Scientist: The target is ferrous iron transport protein A from Eubacteriales: MEHKKSLAFLPVGEKAKVLSVENSGDMKRRLQDLGVIKGTDISCILDSISGDIKVYLIRGAYIAIRKSDAELIFLK

The starting nanobody, numbered sequentially like the target, is: QVKLQESGGGLVQPGESLTLSCAVSVRIDIIIRLGWYRQAPGKQREMVASIDIVRSTDYLDSVKGRFTVSRDNTKNTVKLQMNSLKPEDTAIYYCNAQERSVWDKNDYWGQGTQVTVSS

Predicted structure:
Amino acid sequence: MEHKKSLAFLPVGEKAKVLSVENSGDMKRRLQDLGVIKGTDISCILDSISGDIKVYLIRGAYIAIRKSDAELIFLK
Amino acid sequence: QVKLQESGGGLVQPGESLTLSCAVSVRIDIIIRLGWYRQAPGKQREMVASIDIVRSTDYLDSVKGRFTVSRDNTKNTVKLQMNSLKPEDTAIYYCNAQERSVWDKNDYWGQGTQVTVSS
């Protein structure tokens, strides 16, 4: 159930709260520095034309995240 | 390594129009903000027009109503339509791109294109 609710699958125009960040190493640290932690609101803004990257609104900033990385960011 | 290349500058008479174009070497659909800056001799570079990823625009007050910025995400181009040109608009115009991702926070600049409006 938890894996079906990842940030990678949040539809464009929708918002959700982060449940957990399962990325490891430097990626997890960088996400934490951007404020991507449990309880953070994230809005999905667009899909890239190639379908490999999505852009999110996180704490007032637009941030591009690869789908492979967003798959490990789980939503409530 | 994002490359920006401007074109469309030139010499025109007051009241005439020019279209500047900026070709971007990477897909721009994920570039969070694109824009145009200008610098006249002896002056500081100033923002002229910008357009973000949701196509919200911002303009220098002195160009509002005369200039229009746009982005074409399928052609990877940014354009500046400049109407009702005045001698005060004479400057080198630079394209700018702001890349923001988990790994990268970079600003990129083109080499500039000269716009000269005869006085």

All structures and binding outcomes here are computed predictions, not measurements.

What does I to V at binder position 53 do?

Colleague: It is expected to help. Both side chains at this CDR2 position rest against target L46, V55 and Y62. With valine, binder I32 also reaches target V55, and the binder's W103 backbone gains a hydrogen bond to target R30. The smaller residue may let the loops settle closer. This mutant becomes the working design.

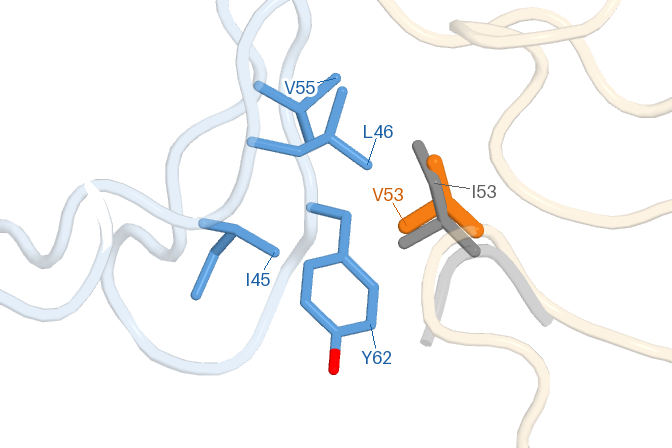
I to V at binder position 53, with the old side chain gray, the new one orange, and target I45, L46, V55 and Y62 blue. Dashes in these pictures mark polar contacts in a single prediction; a bond that most other predictions lack is treated as absent in the text.

Scientist: What about I to R at position 30, in CDR1?

Colleague: That ranks far lower. Binder I30 nestles against target S48, I53 and V55, whereas arginine keeps only I53. A long, charged side chain probably suits this largely nonpolar patch poorly.

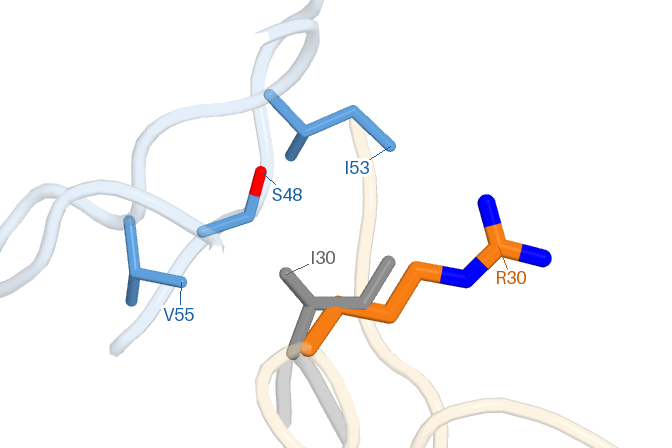
I to R at binder position 30, beside target S48, I53 and V55.

Scientist: And D to T at position 52, in CDR2?

Colleague: It is predicted to be harmful. Binder D52 only grazes target Y62, and threonine makes no lasting contact. So small a difference doesn't explain the drop.

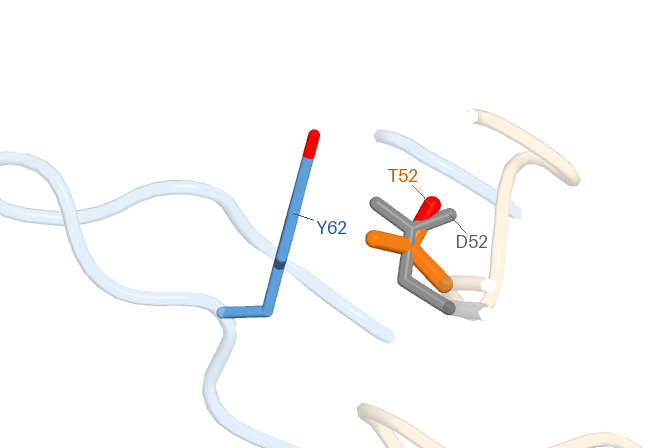
D to T at binder position 52, near target Y62.

Scientist: How about D to N at position 29 with W to M at position 103?

Colleague: The pair ranks lower. Binder D29 lies against target S48 and I49 and hydrogen-bonds to the I49 backbone, while asparagine merely brushes that stretch. In CDR3, methionine keeps tryptophan's contacts with target M27 and R30, but the backbone hydrogen bond goes. Binder V53 also loses target V55. Neither mutation can be blamed alone.

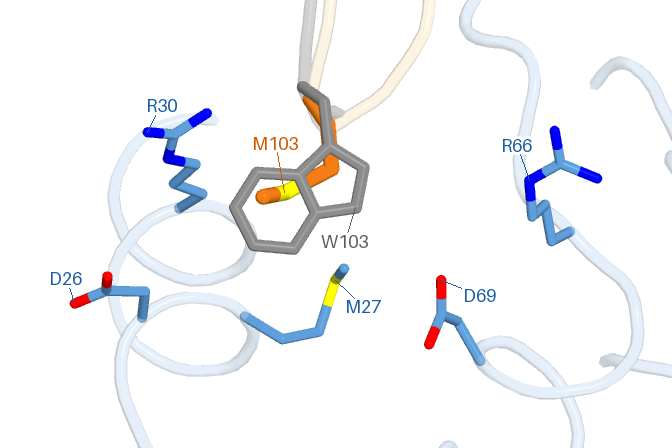
W to M at binder position 103, with target D26, M27 and R30.

Scientist: What does W to E at position 103 do by itself?

Colleague: It is predicted to be harmless, though no improvement, so tryptophan stays. Glutamate gives up the contacts with target M27 and R30 and sits near the similarly negative target D69. Those changes look unfavorable and don't explain the tie, which suggests that tryptophan is dispensable here.

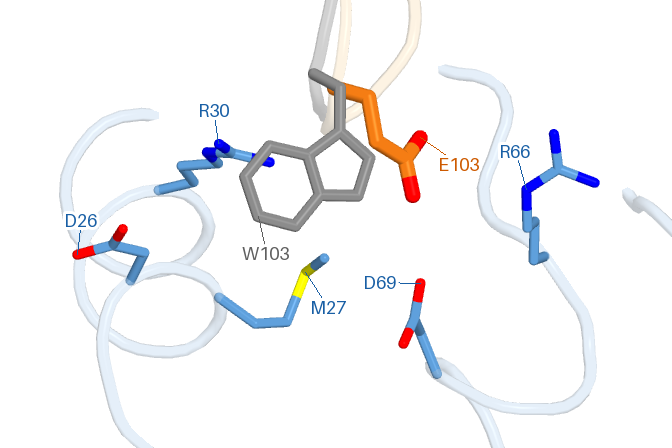
W to E at binder position 103, with target M27, R30 and D69.

Scientist: Suppose we combine R to E at position 27, I to A at position 30 and V to A at position 53?

Colleague: That is expected to hurt badly. Binder residue 27 keeps its hydrogen bond to target S50 but loses its salt bridge to target D52. Binder A30 retains only target I53, and binder A53 just skims target L46. Alanines plausibly leave the nonpolar patch poorly covered, though the charge reversal may contribute.

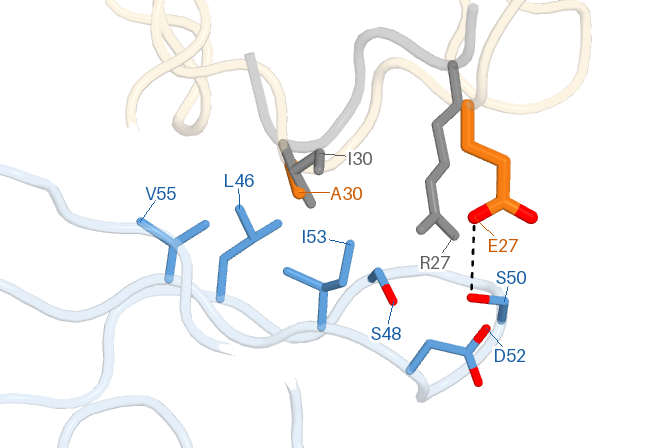
I to A at binder position 30 and R to E at position 27, with target S50, D52, I53 and V55.

Scientist: What happens with V to W at position 102, in CDR3?

Colleague: The mutant ranks far lower. Binder V102 tucks among target M27, R30, L31, L34 and I65, and its backbone hydrogen-bonds to that of target A64. Tryptophan gains a hydrogen bond to target D69 but loses L34, I65 and the A64 bond. Binder W103 also shifts from target M27 and R30 to I53 and R66. The pocket seems too small for the double ring.

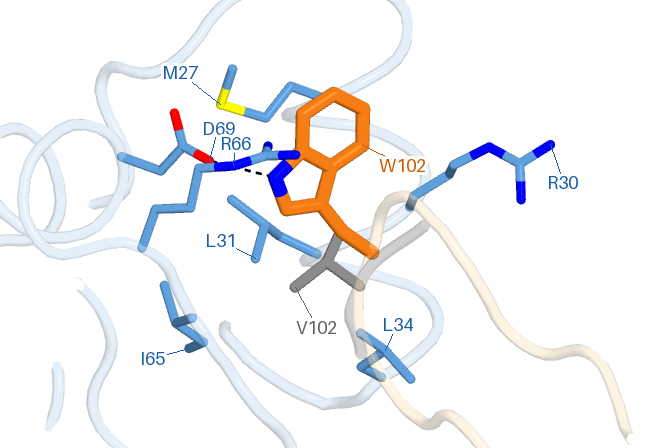
V to W at binder position 102, among target M27, R30, L31, L34, I65 and D69.

Scientist: And D to F at position 29, V to W at position 54 and V to W at position 102 together?

Colleague: They are predicted to be very harmful, and the binder has no reliable placement. Beforehand, binder D29 holds the target's I49 backbone, V54 lightly meets target I45 and Y62, and V102 fills the pocket. W102 hurts alone, so it may be enough to account for this.

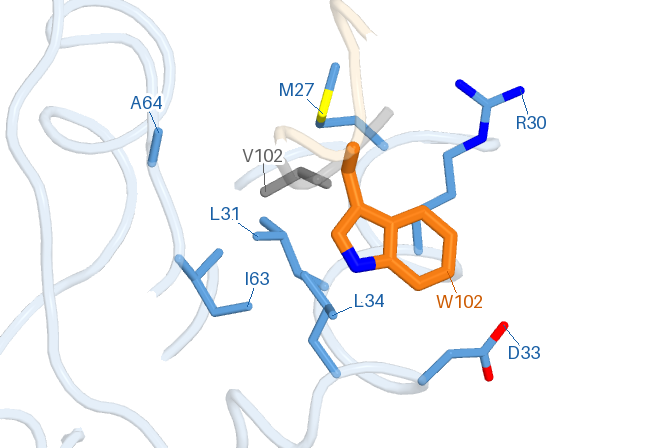
V to W at binder position 102, with target M27, R30, L31, L34 and A64.

Scientist: What about R to L at position 100 and S to L at position 101?

Colleague: These CDR3 mutations rank much lower. Binder L100 keeps the backbone hydrogen bond to target A64 and adds contact with I63, but L101 hardly reaches A64, where serine sits snugly. Binder R27 gains target I49, while binder V53 loses target V55 and W103 its side-chain contact with target R30. The leucines may disturb how the binder sits.

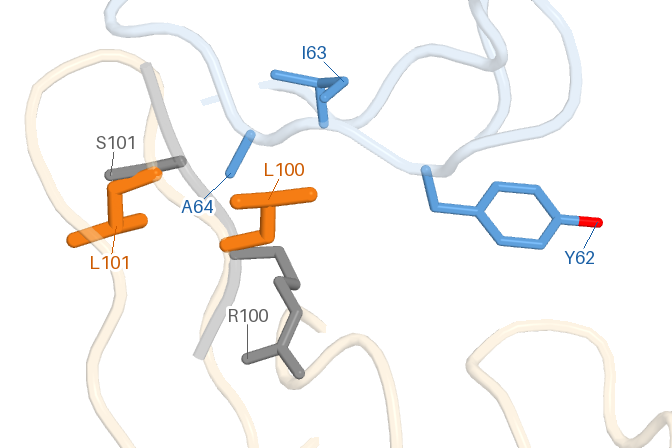
R to L at binder position 100 and S to L at position 101, beside target Y62, I63 and A64.

Scientist: How do R to Y at position 27, D to K at position 29 and V to L at position 53 fare?

Colleague: They are expected to hurt greatly. Binder Y27 and K29 make no stable contact, removing the polar links to target I49, S50 and D52, and binder I30 loses target S48 and V55. Binder L53 keeps target L46 and V55 but drops Y62, which binder D52 now leans on. CDR1 coming loose is a plausible cause.

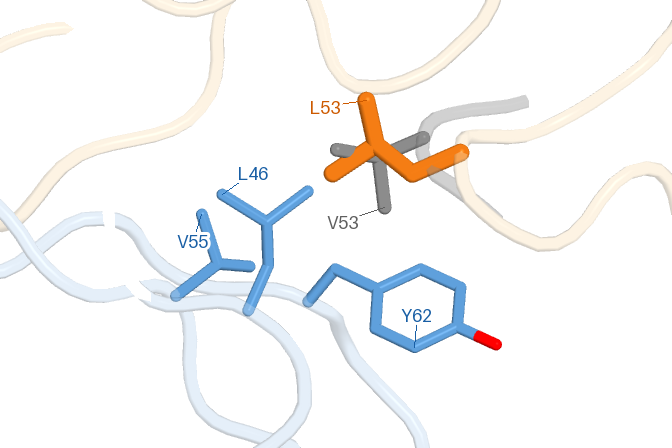
V to L at binder position 53, with target L46, V55 and Y62.

Scientist: What of I to W at position 30, V to D at position 53 and R to A at position 100?

Colleague: This mutant ranks far lower, and its position on the target is uncertain. In the working design, binder I30 and V53 flank target V55, while R100 bonds to the target's A64 backbone. Bulk and charge on that nonpolar patch could both interfere, but their effects can't be separated.

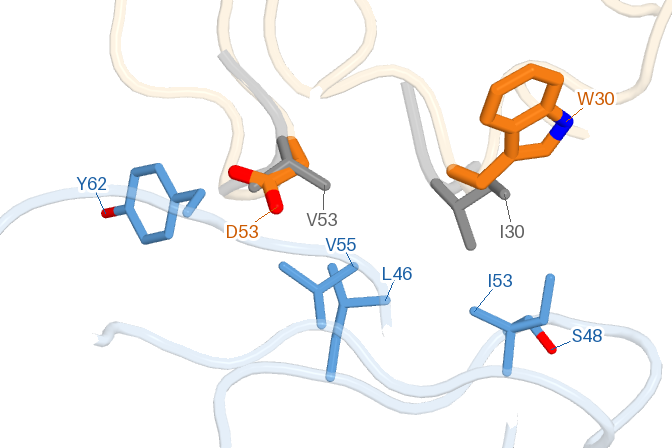
I to W at binder position 30 and V to D at position 53, overlaid on the working design's pose, with target L46, I53, V55 and Y62.

Scientist: And V to I at position 53 with S to F at position 101?

Colleague: The ranking is essentially unchanged, so neither is kept. Binder residue 53 still meets target L46, V55 and Y62, and residue 101 still meets target A64. Binder W103 trades target M27 and R30 for I65 and R66, with smaller shifts in CDR1. Since isoleucine alone ranks below valine, phenylalanine may be compensating.

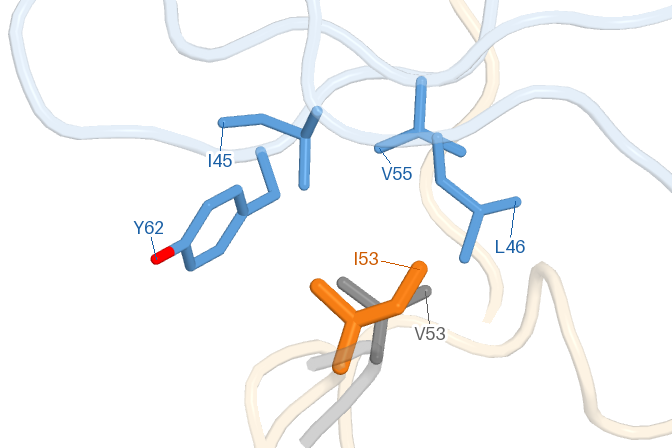
V to I at binder position 53, beside target I45, L46, V55 and Y62.

Scientist: What comes of Q to R at position 98, S to F at position 101 and W to M at position 103?

Colleague: Together they are predicted to be helpful, and all three join the working design. Binder F101 reaches target I53 and R66 as well as serine's partner, A64. M103 keeps target M27 and R30 and adds D26, and binder R27 gains target I49. Residue 98 has no lasting contact either way. Broader coverage may outweigh the backbone hydrogen bonds lost at binder positions 102 and 103, but no single mutation earns the credit.

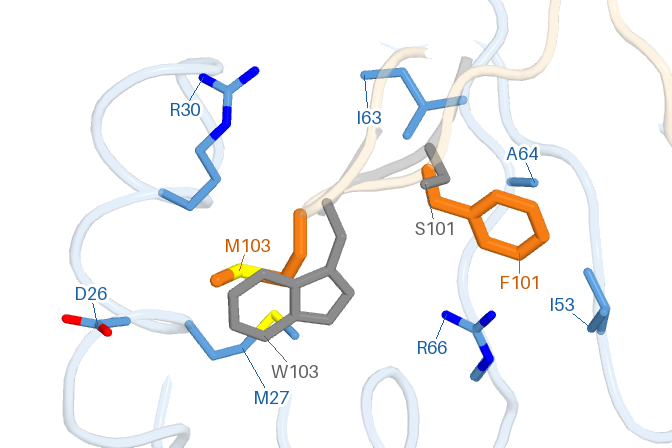
W to M at binder position 103 and S to F at position 101, with target D26, M27, R30, I53, A64 and R66.

Scientist: How about D to T at position 29 and V to D at position 102?

Colleague: That ranks far below the new working design, with no dependable binding arrangement. Binder D29 supplies the bond to target I49, and V102 sits against target M27, L31, L34 and I65. Burying a charge there would probably be costly, although threonine may matter too.

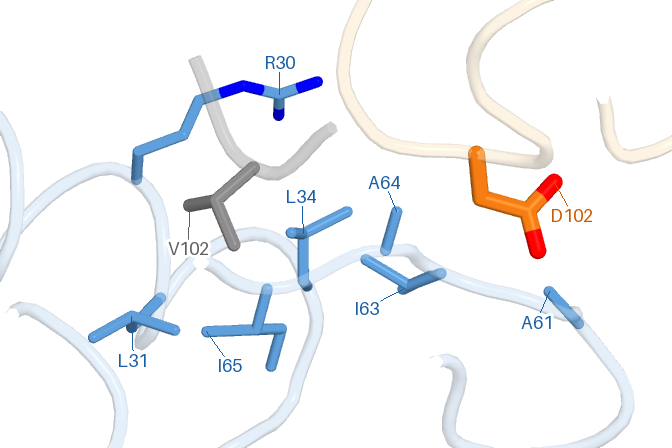
V to D at binder position 102, overlaid on the working design's pose, with target R30, L31, L34 and I65.

Scientist: And D to W at position 52, V to L at position 54 and R to M at position 100?

Colleague: The combination is expected to hurt severely. Before it, binder D52 grazes target Y62, V54 rests on that ring, and R100 engages target I63 and the A64 backbone. The mutant can't be placed reliably, so contacts don't reveal the cause.

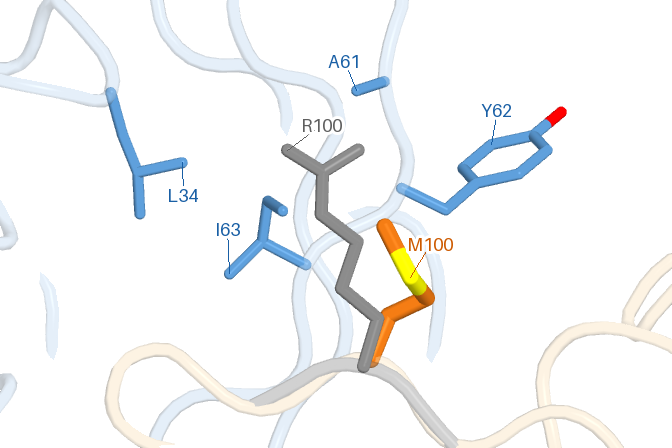
R to M at binder position 100, near target L34, A61, Y62 and I63.

Scientist: What about R to N at position 27 with E to Q at position 99?

Colleague: It ranks higher, and both mutations are carried forward. Binder residue 27 gives up its contact with target I49, and residue 99 has no stable partner before or after. Each mutation removes a charge, but the contacts don't explain the gain.

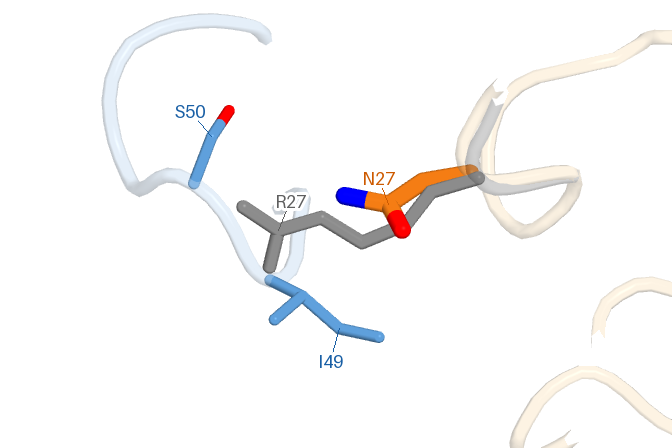
R to N at binder position 27, near target I49 and S50.

Scientist: And D to F at position 29 with V to D at position 102?

Colleague: This is predicted to be very harmful, leaving no trustworthy pose. Phenylalanine's side chain can't replace the hydrogen bond from binder D29 to target I49, and aspartate is a poor match for valine's nonpolar pocket. Either mutation, or both, could be responsible.

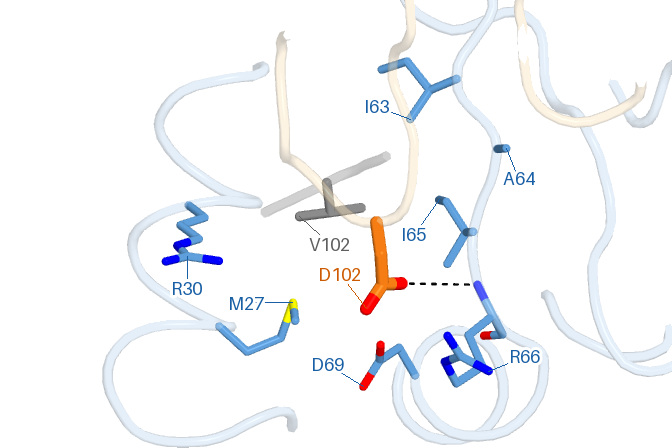
V to D at binder position 102, with target M27, R30, A64 and I65.

Scientist: Which design comes out best overall?

Colleague: The one carrying N27, V53, R98, Q99, F101 and M103, which ranks far higher than the start and has a confidently predicted interface: QVKLQESGGGLVQPGESLTLSCAVSVNIDIIIRLGWYRQAPGKQREMVASIDVVRSTDYLDSVKGRFTVSRDNTKNTVKLQMNSLKPEDTAIYYCNARQRFVMDKNDYWGQGTQVTVSS

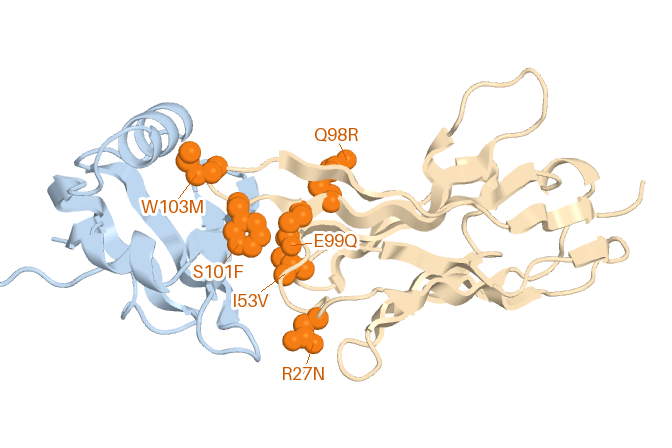
The final complex, with the target pale blue, the binder pale orange and side chains that differ from the start as orange spheres.

Scientist: So what does this target want from a binder?

Colleague: The predictions favor a compact nonpolar residue, valine, at binder position 102, in the pocket formed by target M27, R30, L31, L34 and I65. Beside it, the binder's R100 backbone pairs with target A64, and aromatic F101 covers target I53, A64 and R66. Position 103 is more tolerant.

They also favor modest branched side chains at binder positions 30, 32, 53 and 54, over target L46, I53, V55 and Y62, with binder D29 bonding to the target's I49 backbone. Every mutant replacing D29 ranks lower, though always alongside other mutations. The starting salt bridge from binder position 27 appears dispensable.

What they disfavor is great bulk at position 102, arginine at position 30 and, judging from combined mutations, charge in the pocket or alanines over the nonpolar patch.